# Side-chain preferences of a minibinder against an ASCH domain-containing protein

A phenylalanine on a surface loop distinguishes the site examined here on the target, an ASCH domain-containing protein. Around it lie leucine-bearing strands, several arginines and a proline-rich C-terminal loop. All structures and binding outcomes below were predicted in silico, from a model's assessment of the interface, and none was measured.

Target sequence: MKTLKFKPYFFEPLRSRKKMSTIRKSDKGLKKGDLVECWFEGTGFCLLRVVRRVEQVKFKDLKHNHAWFEGYRHVDLLKHELKSIYPDICGDTVLFQIIFERPTLPLQPFKIK

Starting binder: GLSLEELARRMREYQEAAEEELARLFEDFMREQRMLEQEMRRRGNLSPRQQRRLMRRFQRRARLMQREARRLMRVHEEFMRLVRERMRQ

Backbone model:
């Protein structure tokens, strides 16, 4: 089972599904359908999620829809956070948005907006 | 028997309830961790023996919370097992 690590302050946004993605500098070897442990650093707690898709995007090309998946109302808040995490980030930096959802049974398709 | 669609709905509802309970455990864990950190700062230079005692108390409580949290997350796997068993029938 593959693992994504998060700071503890992301627990509630991830649990409540306000945050439905993470943005990383690599795709972490993840693809659609992979089961992932969202591991909260230093706590021993995790949440289970399934990768819905992985999208490549440059930092300068981040839009409000990317921010929405991350739980932000405005892309400027997302960009501010990313600069804090990756101090050397620039407009041409290639990023990967890993979008995930709660595990579901693959029995019938559900339409999700 | 329940339909597969209804089992999926019940699984989602159970997961949501389990994750809400997990949130309460997580809040307790973070509160305990903050209290430990505050105690260590407030008292200044605790002896190594005092630090180990506070750390061991926290770790014992944390392991209990973490074990319960892991039990809650295993519920998903148990539900999937039951659905697979029914699909074979």
């Amino acid at each position: 089972m593959k693992t994504l690590k998060f700071k503890p302050y992301f627990f509630e946004p991830l649990r409540s599904r306000k945050k439905m993605s993470t943005i990383r500098k690599s795709d972490k070897g993840l693809k659609k359908g992979d089961l992932v442990e969202c591991w909260f650093e230093g706590t021993g707690f995790c949440l289970l999620r399934v990768v819905r898709r992985v999208e490549q995007v440059k930092f300068k090309d981040l839009k409000h829809n990317h921010a929405w998946f991350e739980g932000y109302r405005h892309v400027d808040l997302l960009k501010h956070e990313l600069k804090s995490i990756y101090p050397d980030i620039c407009g041409d930096t290639v990023l990967f948005q890993i979008i995930f959802e709660r595990p579901t049974l693959p029995l019938q398709p559900f339409k999700i907006k | 028997g329940l339909s597969l669609e209804e089992l999926a709905r019940r699984m989602r509802e159970y997961q949501e309830a389990a994750e809400e309970e997990l949130a309460r455990l997580f809040e307790d864990f973070m509160r305990e961790q903050r209290m430990l950190e505050q105690e260590m700062r407030r008292r200044g230079n605790l002896s190594p023996r005092q630090q180990r005692r506070l750390m061991r108390r926290f770790q014992r409580r944390a392991r209990l919370m973490q074990r319960e949290a892991r039990r809650l997350m295993r519920v998903h796997e148990e539900f999937m097992r039951l659905v697979r068993e029914r699909m074979r029938q």

The 89-residue binder met the target with two helices. Its Leu22, Leu25, Phe26, Phe29, Gln66 and Ala69 surrounded target Phe45, while its Glu19 paired with target Arg49 and Arg102. Residues near both ends of the binder lay against target Leu105. Each variant was made from the best design so far, termed the baseline, and its edits were kept only if it improved on that design.

## 1. Positions 19, 77 and 87

With p.Glu19Thr + p.Glu77Asp + p.Met87Phe, binding was expected to fall far below the baseline. No reliable complex emerged. Binder Glu19 had formed salt bridges with target Arg49 and Arg102, which a short, neutral threonine cannot reproduce. That loss is a plausible cause, although Glu77 had grazed target Met1 and Met87 had rested on target Leu107, so either could have contributed.

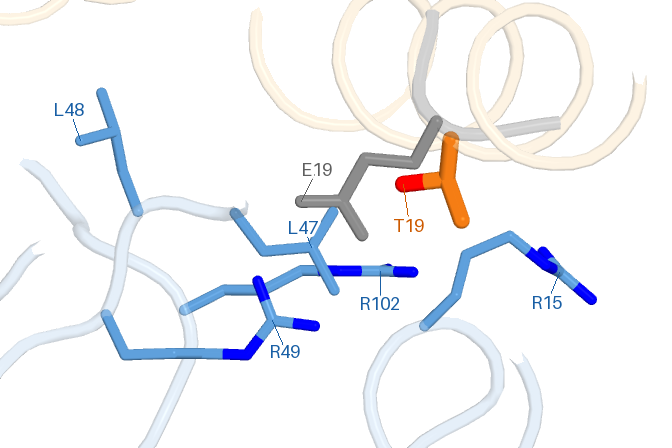
p.Glu19Thr overlaid on the earlier pose, with the old side chain gray, the new one orange, and target residues including Arg49 and Arg102 blue. These views use one predicted model apiece and draw its polar contacts as dashes; the text counts only contacts that most of the models share.

## 2. Position 16

The edit p.Glu16Asp was predicted to leave binding about as it was. Glutamate had only brushed target Arg102, whereas the shorter aspartate formed a salt bridge with it. Binder Glu19 also gained a pairing with target Arg17, while His76 lost target Pro103. Exposed ion pairs often barely repay the cost of shedding water, which may explain the level result.

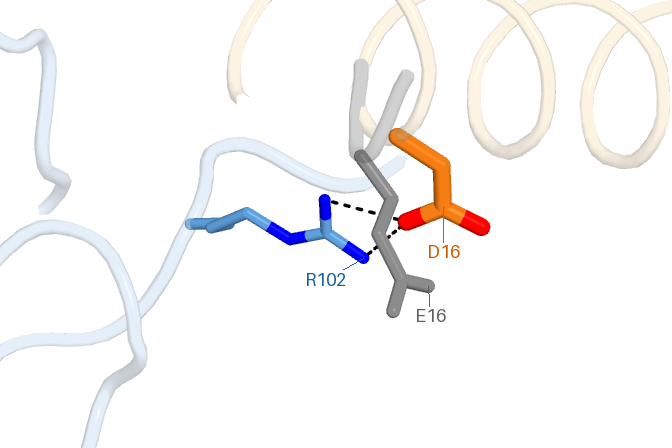
p.Glu16Asp beside target Arg102.

## 3. Positions 5, 19, 26 and 69

The variant p.Glu5Leu + p.Glu19Asn + p.Phe26Tyr + p.Ala69Gly was modelled as a far worse binder. It could not be placed on the target with confidence. Glu5 had been peripheral, but asparagine removed the charge at position 19, and glycine removed a methyl group that had touched target Phe45. Tyrosine added a hydroxyl to a ring lodged among target Pro8, Phe11, Thr43 and Phe45. These effects could not be separated.

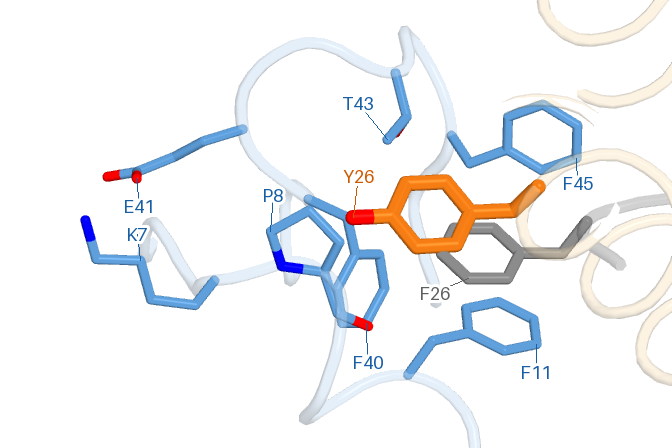
p.Phe26Tyr overlaid on the earlier pose, near target Pro8, Phe11, Thr43 and Phe45.

## 4. Position 11

The predicted effect of p.Met11Phe was neutral. The ring lay against target Pro103, Thr104 and Leu105, just as methionine had, while binder Ala8 lost contact with Leu105. This stretch of target loop apparently accepted either large hydrophobic side chain.

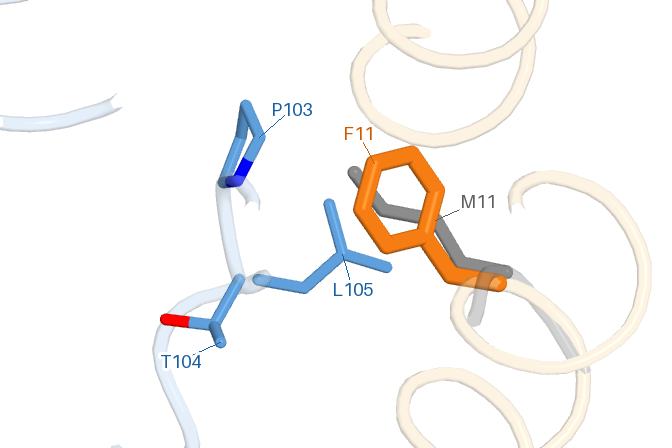
p.Met11Phe with target Pro103, Thr104 and Leu105.

## 5. Positions 20, 26 and 69

Once p.Glu20Asn + p.Phe26Tyr + p.Ala69Ser was introduced, binding was expected to decrease sharply. No dependable binding mode was found, even with Glu19 intact. The binder lost an acid near target Arg15 and gained hydroxyls at two positions that had contacted target Phe45. Burying polar groups without partners is costly, and may have disrupted this nonpolar cluster.

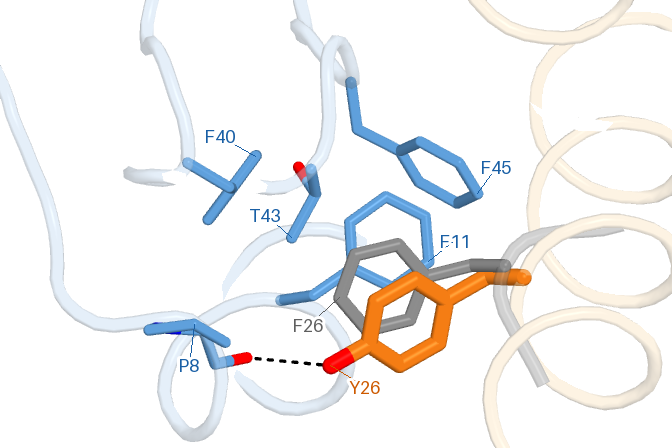
p.Phe26Tyr among target Pro8, Phe11, Phe40, Thr43 and Phe45.

## 6. Positions 19, 23, 26 and 76

Together, p.Glu19Gln + p.Ala23Pro + p.Phe26Tyr + p.His76Tyr greatly weakened predicted binding. The complex was too uncertain to interpret, and each edit was a possible cause. Glutamine neutralized position 19, and proline probably distorted the first helix where alanine had met target Arg15. The tyrosines enlarged rings that had fitted against target Phe45 and Leu48, respectively.

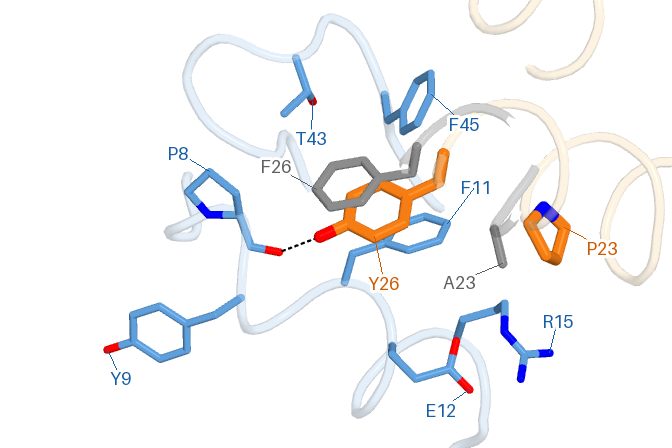
p.Phe26Tyr + p.Ala23Pro near target Pro8, Phe11, Arg15 and Phe45.

## 7. Positions 4, 7 and 26

By prediction, p.Leu4Met + p.Leu7Asp + p.Phe26Leu made a much poorer binder. It adopted no convincing position on the target. The original leucines had only skimmed target Leu107 and Leu105, but aspartate brought a charge toward that nonpolar surface. Leucine at position 26 remained hydrophobic, yet may have underfilled the space by target Phe11 and Phe45.

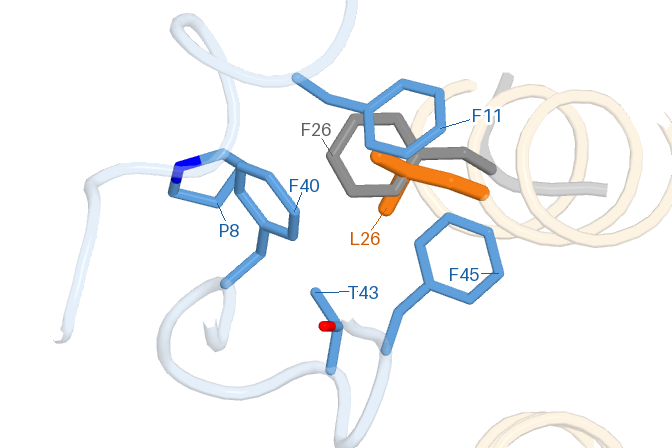
p.Phe26Leu with target Pro8, Phe11, Phe40, Thr43 and Phe45.

## 8. Positions 8, 11, 16 and 84

The computed effect of p.Ala8Ser + p.Met11Phe + p.Glu16Asp + p.Arg84Asn was favorable, and all four edits entered the baseline. Binder Asp16 paired with target Arg102, and binder Phe11 covered target Thr104 and Leu105, though not Pro103. Ser8 touched target Leu105 more lightly than alanine had, and position 84 had no persistent contact before or after. Because the edits at 11 and 16 had each been neutral alone, the gain presumably involved the other two or the combination; the contacts did not explain it.

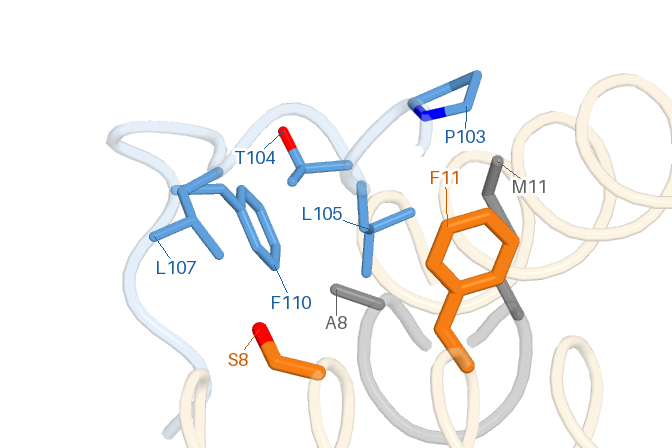
p.Met11Phe + p.Ala8Ser along target Pro103, Thr104, Leu105 and Leu107.

## 9. Position 18

With p.Ala18Val, binding was expected to decrease relative to the baseline. Neither residue engaged the target steadily, and binder Phe11 actually gained contact with target Pro103, so the interface offered no explanation. The poorer helix propensity of β-branched valine is one possibility.

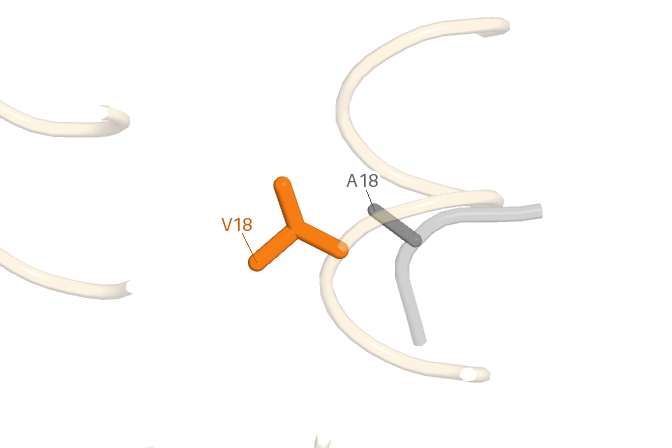
p.Ala18Val, with no target residue near enough to be drawn.

## 10. Positions 12, 16, 20 and 88

The edits p.Arg12Ala + p.Asp16Gln + p.Glu20Pro + p.Arg88Val were predicted to weaken binding severely. No trustworthy complex was obtained. Binder Arg12 and Glu20 had made only glancing contacts, and Arg88 no lasting one. Likelier causes were the loss of the Asp16 salt bridge to target Arg102 and the placement of proline, which lacks a backbone amide hydrogen, within the first helix.

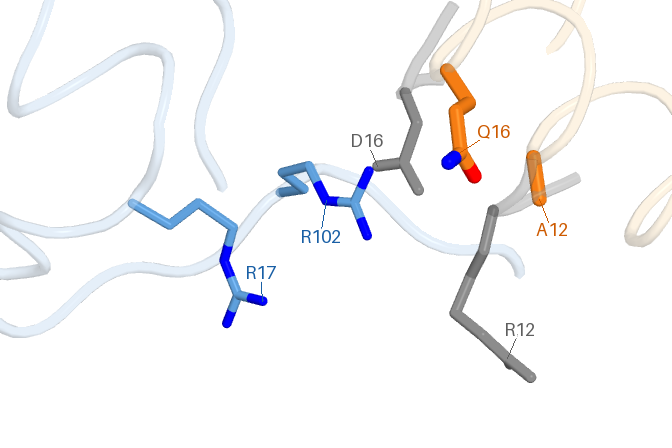
p.Asp16Gln + p.Arg12Ala near target Arg17 and Arg102.

## 11. Position 23

The variant p.Ala23Gly was modelled as a better binder and became the baseline. Alanine had pressed against target Arg15, whereas glycine only grazed that residue and target Phe11. Glycine usually destabilizes helices, so a local benefit may have outweighed that cost. Removing the methyl group perhaps made room for Arg15, which formed a salt bridge with binder Glu20 in the new baseline.

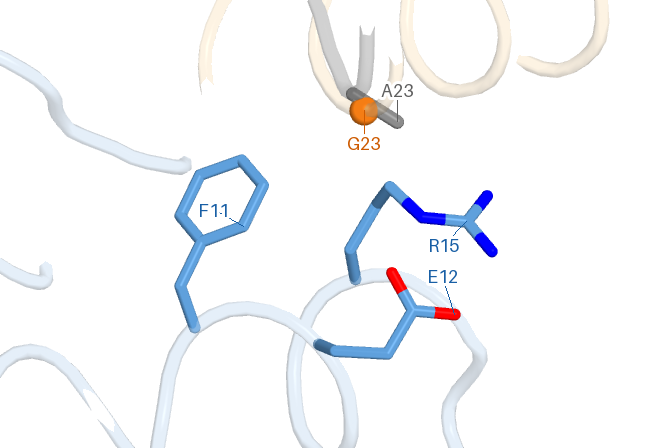
p.Ala23Gly opposite target Phe11, Glu12 and Arg15.

## 12. Positions 19, 20 and 77

The predicted effect of p.Glu19Gln + p.Glu20Arg + p.Glu77Lys was strongly detrimental. Position 19 lost its salt bridges to target Arg49 and Arg102, and position 20 lost its bridge to target Arg15. Lys77 exchanged target Phe110 and Ile112 for Met1, Leu48 and an ion pair with Glu37. That new pairing apparently could not offset the removal of two acids facing an arginine-rich surface.

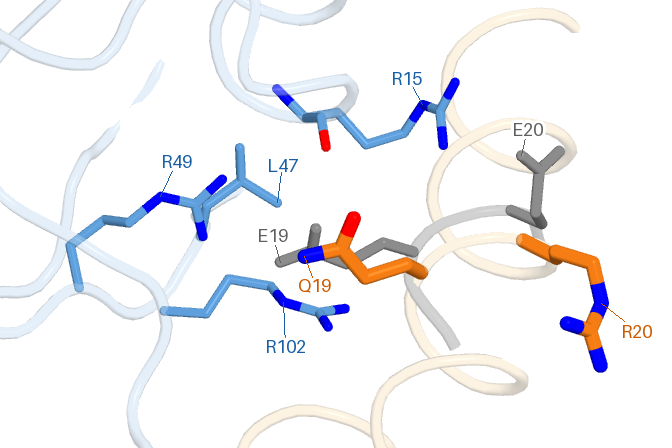
p.Glu19Gln + p.Glu20Arg with target Arg15, Leu47, Arg49 and Arg102.

## 13. Positions 8, 16 and 70

Once p.Ser8Phe + p.Asp16Tyr + p.Arg70Ile was introduced, binding was expected to drop steeply. Binder Phe8 reached target Pro106 and Leu107, but Tyr16 merely leaned on target Arg102, where aspartate had paired with its charge. Ile70 gave up faint contacts with target Ile112 and Lys113. Since Glu16 had been tolerated without a salt bridge, added aromatic bulk may have mattered as much as the lost pairing.

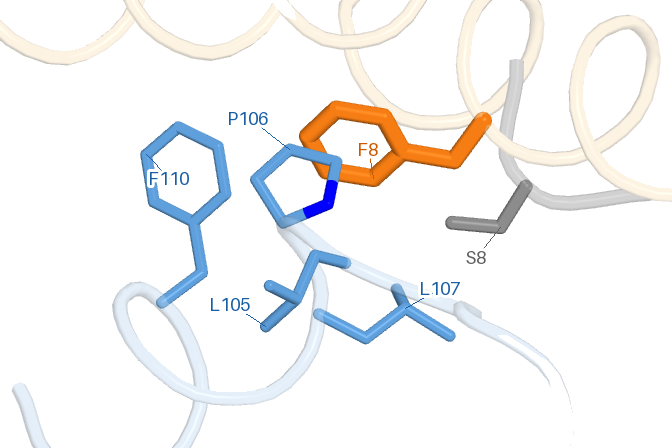
p.Ser8Phe beside target Leu105, Pro106, Leu107 and Phe110.

## 14. Positions 65, 77 and 88

Together, p.Met65Tyr + p.Glu77Met + p.Arg88Leu strengthened predicted binding, and all three were carried forward. Binder Glu77 had contacted target Phe110 and hydrogen-bonded to the Ile112 backbone; methionine instead settled on target Leu35 and Leu48. Leu88 met target Pro106 and Pro109, where arginine had found no steady partner. Position 65 remained marginal to target Phe45. Matching nonpolar side chains to nonpolar surface along the second helix plausibly produced the gain, although no edit was isolated.

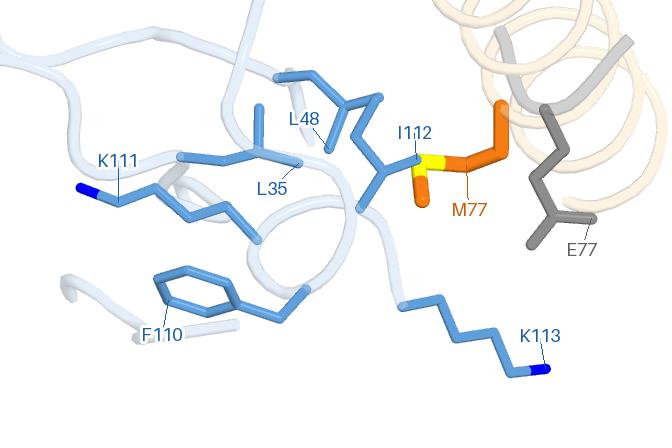
p.Glu77Met with target Leu35, Leu48, Phe110 and Ile112.

## 15. Positions 23, 25, 84 and 87

By prediction, p.Gly23Glu + p.Leu25Tyr + p.Asn84Phe + p.Met87Trp made a far worse binder. In the baseline, binder Asn84 now nestled among target Leu105, Pro106, Leu107 and Ile112 and hydrogen-bonded to the Leu107 backbone. Phenylalanine lost all of this, and Trp87 traded target Leu105 and Pro106 for Phe110. Tyr25 stayed on target Phe45. Glu23 paired with target Arg15, but Glu19 lost its bonds to target Arg15 and Arg17. The larger residues may have disturbed both regions.

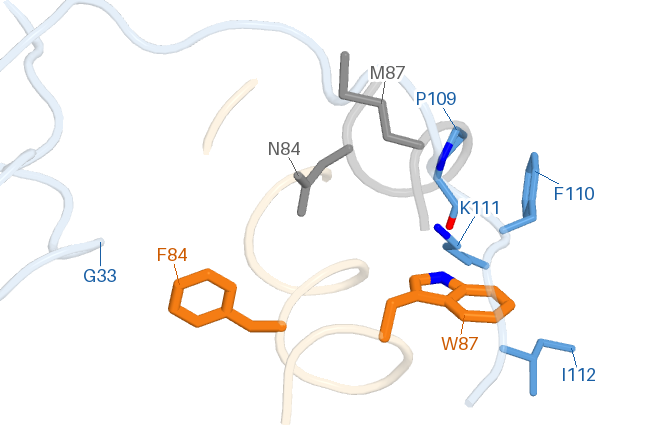
p.Asn84Phe + p.Met87Trp, with the old binder overlaid on the new pose, near target Gly33, Pro109, Phe110 and Ile112.

## 16. Position 84

The computed effect of p.Asn84Leu was detrimental. Leucine kept none of asparagine's contacts with the target's C-terminal loop, and binder Glu19 lost its pairing with target Arg17. Because the two side chains are similar in size, this single edit suggested that the amide and its hydrogen bond were what mattered, even among nonpolar neighbors.

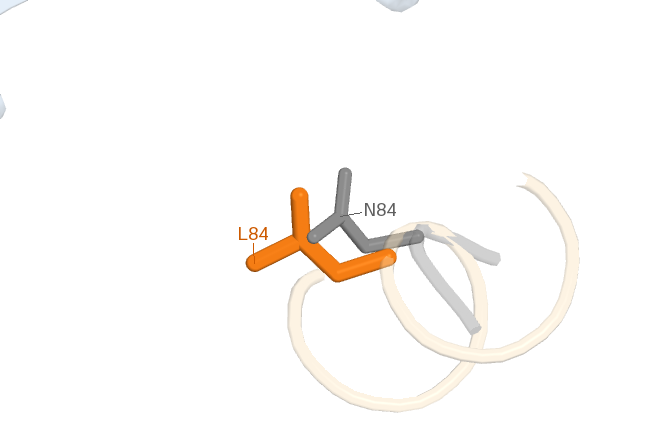
p.Asn84Leu, with the old binder overlaid on the new pose and no target residue close enough to draw.

## 17. Positions 37, 64, 65 and 84

With p.Glu37Gln + p.Leu64Pro + p.Tyr65Pro + p.Asn84Gln, binding was expected to stay level with the baseline, which was retained. Binder Gln84 shifted to target Pro109 and Phe110 and hydrogen-bonded to the Phe110 backbone, consistent with a preference for an amide. Binder positions 37, 64 and 65 had little or no target contact before or after. That may explain why two prolines were tolerated, although they would ordinarily strain a helix.

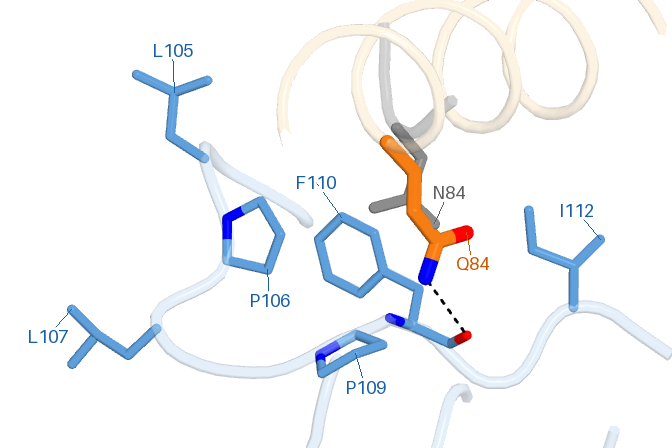
p.Asn84Gln beside target Leu107, Pro109, Phe110 and Ile112.

## 18. Positions 65, 73 and 84

The edits p.Tyr65Thr + p.Met73Leu + p.Asn84Asp were predicted to weaken binding greatly. Thr65 made firmer contact with target Phe45, but Leu73 lost target Leu47 while keeping Cys46 and Leu48, and binder Met77 slipped off Leu48. Asp84 had no stable hold on the target loop. Aspartate resembles asparagine in shape but lacks its hydrogen-bond donor, which may account for part of the decline.

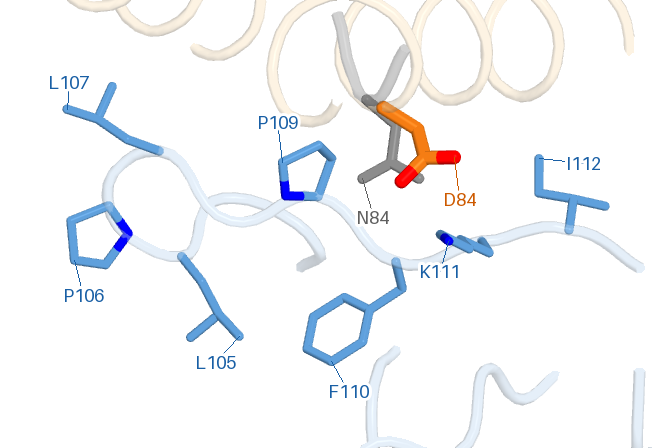
p.Asn84Asp with target Leu105, Pro106, Leu107 and Ile112.

## 19. Positions 25, 26, 29 and 30

The variant p.Leu25Met + p.Phe26Gln + p.Phe29Val + p.Met30Gln was modelled as a much weaker binder. Met25 still reached target Phe45, and Gln26 kept target Phe11 and Phe45 but lost Pro8 and Thr43. Val29 lost target Thr43 and Phe45, and Gln30 no longer brushed Thr43. Removing two aromatic rings probably left this target loop poorly covered.

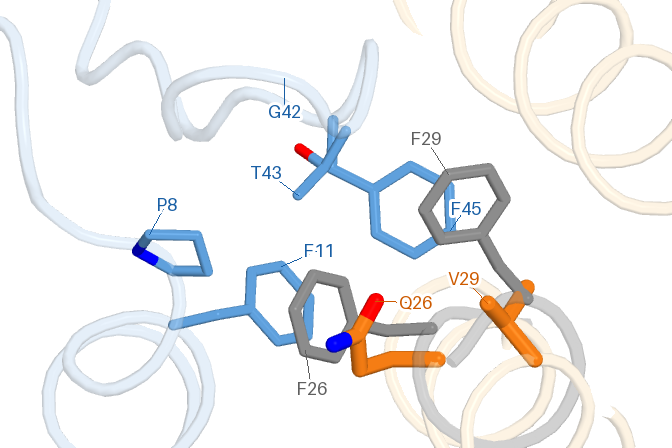
p.Phe26Gln + p.Phe29Val near target Pro8, Phe11, Thr43 and Phe45.

## The final design and the target's preferences

The best design was variant 14, which was predicted to bind far better than the starting binder, with a confidently modelled interface. It carried p.Ala8Ser + p.Met11Phe + p.Glu16Asp + p.Ala23Gly + p.Met65Tyr + p.Glu77Met + p.Arg84Asn + p.Arg88Leu.

Final binder: GLSLEELSRRFREYQDAAEEELGRLFEDFMREQRMLEQEMRRRGNLSPRQQRRLMRRFQRRARLYQREARRLMRVHMEFMRLVNERMLQ

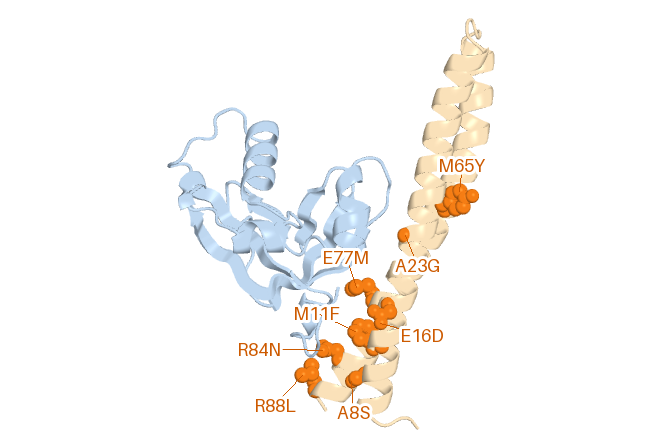
The final complex, with the target pale blue, the binder pale orange, and side chains that differ from the start shown as orange spheres.

Around target Phe45, the predictions favored a nonpolar enclosure built from binder Phe26 and Phe29, supported by Leu22, Leu25 and Ala69. Opposite the target's arginines they favored acids at binder positions 16, 19 and 20, with glycine at 23. Binder Gln15 and Gln66 added hydrogen bonds to the target backbone at Pro103 and Thr43.

Along the second helix, they favored methionines at 73, 77 and 80 over target Leu35 and Leu48, and hydrophobic residues at 83, 87 and 88 against the target's C-terminal loop. Position 84 was the polar exception, best served by a neutral amide able to bond to that loop's backbone.

The predictions disfavored valine at binder position 18 and leucine at 84. They also went against every variant that neutralized Glu19, replaced Phe26 or put proline in the first helix, although those edits were only examined alongside others.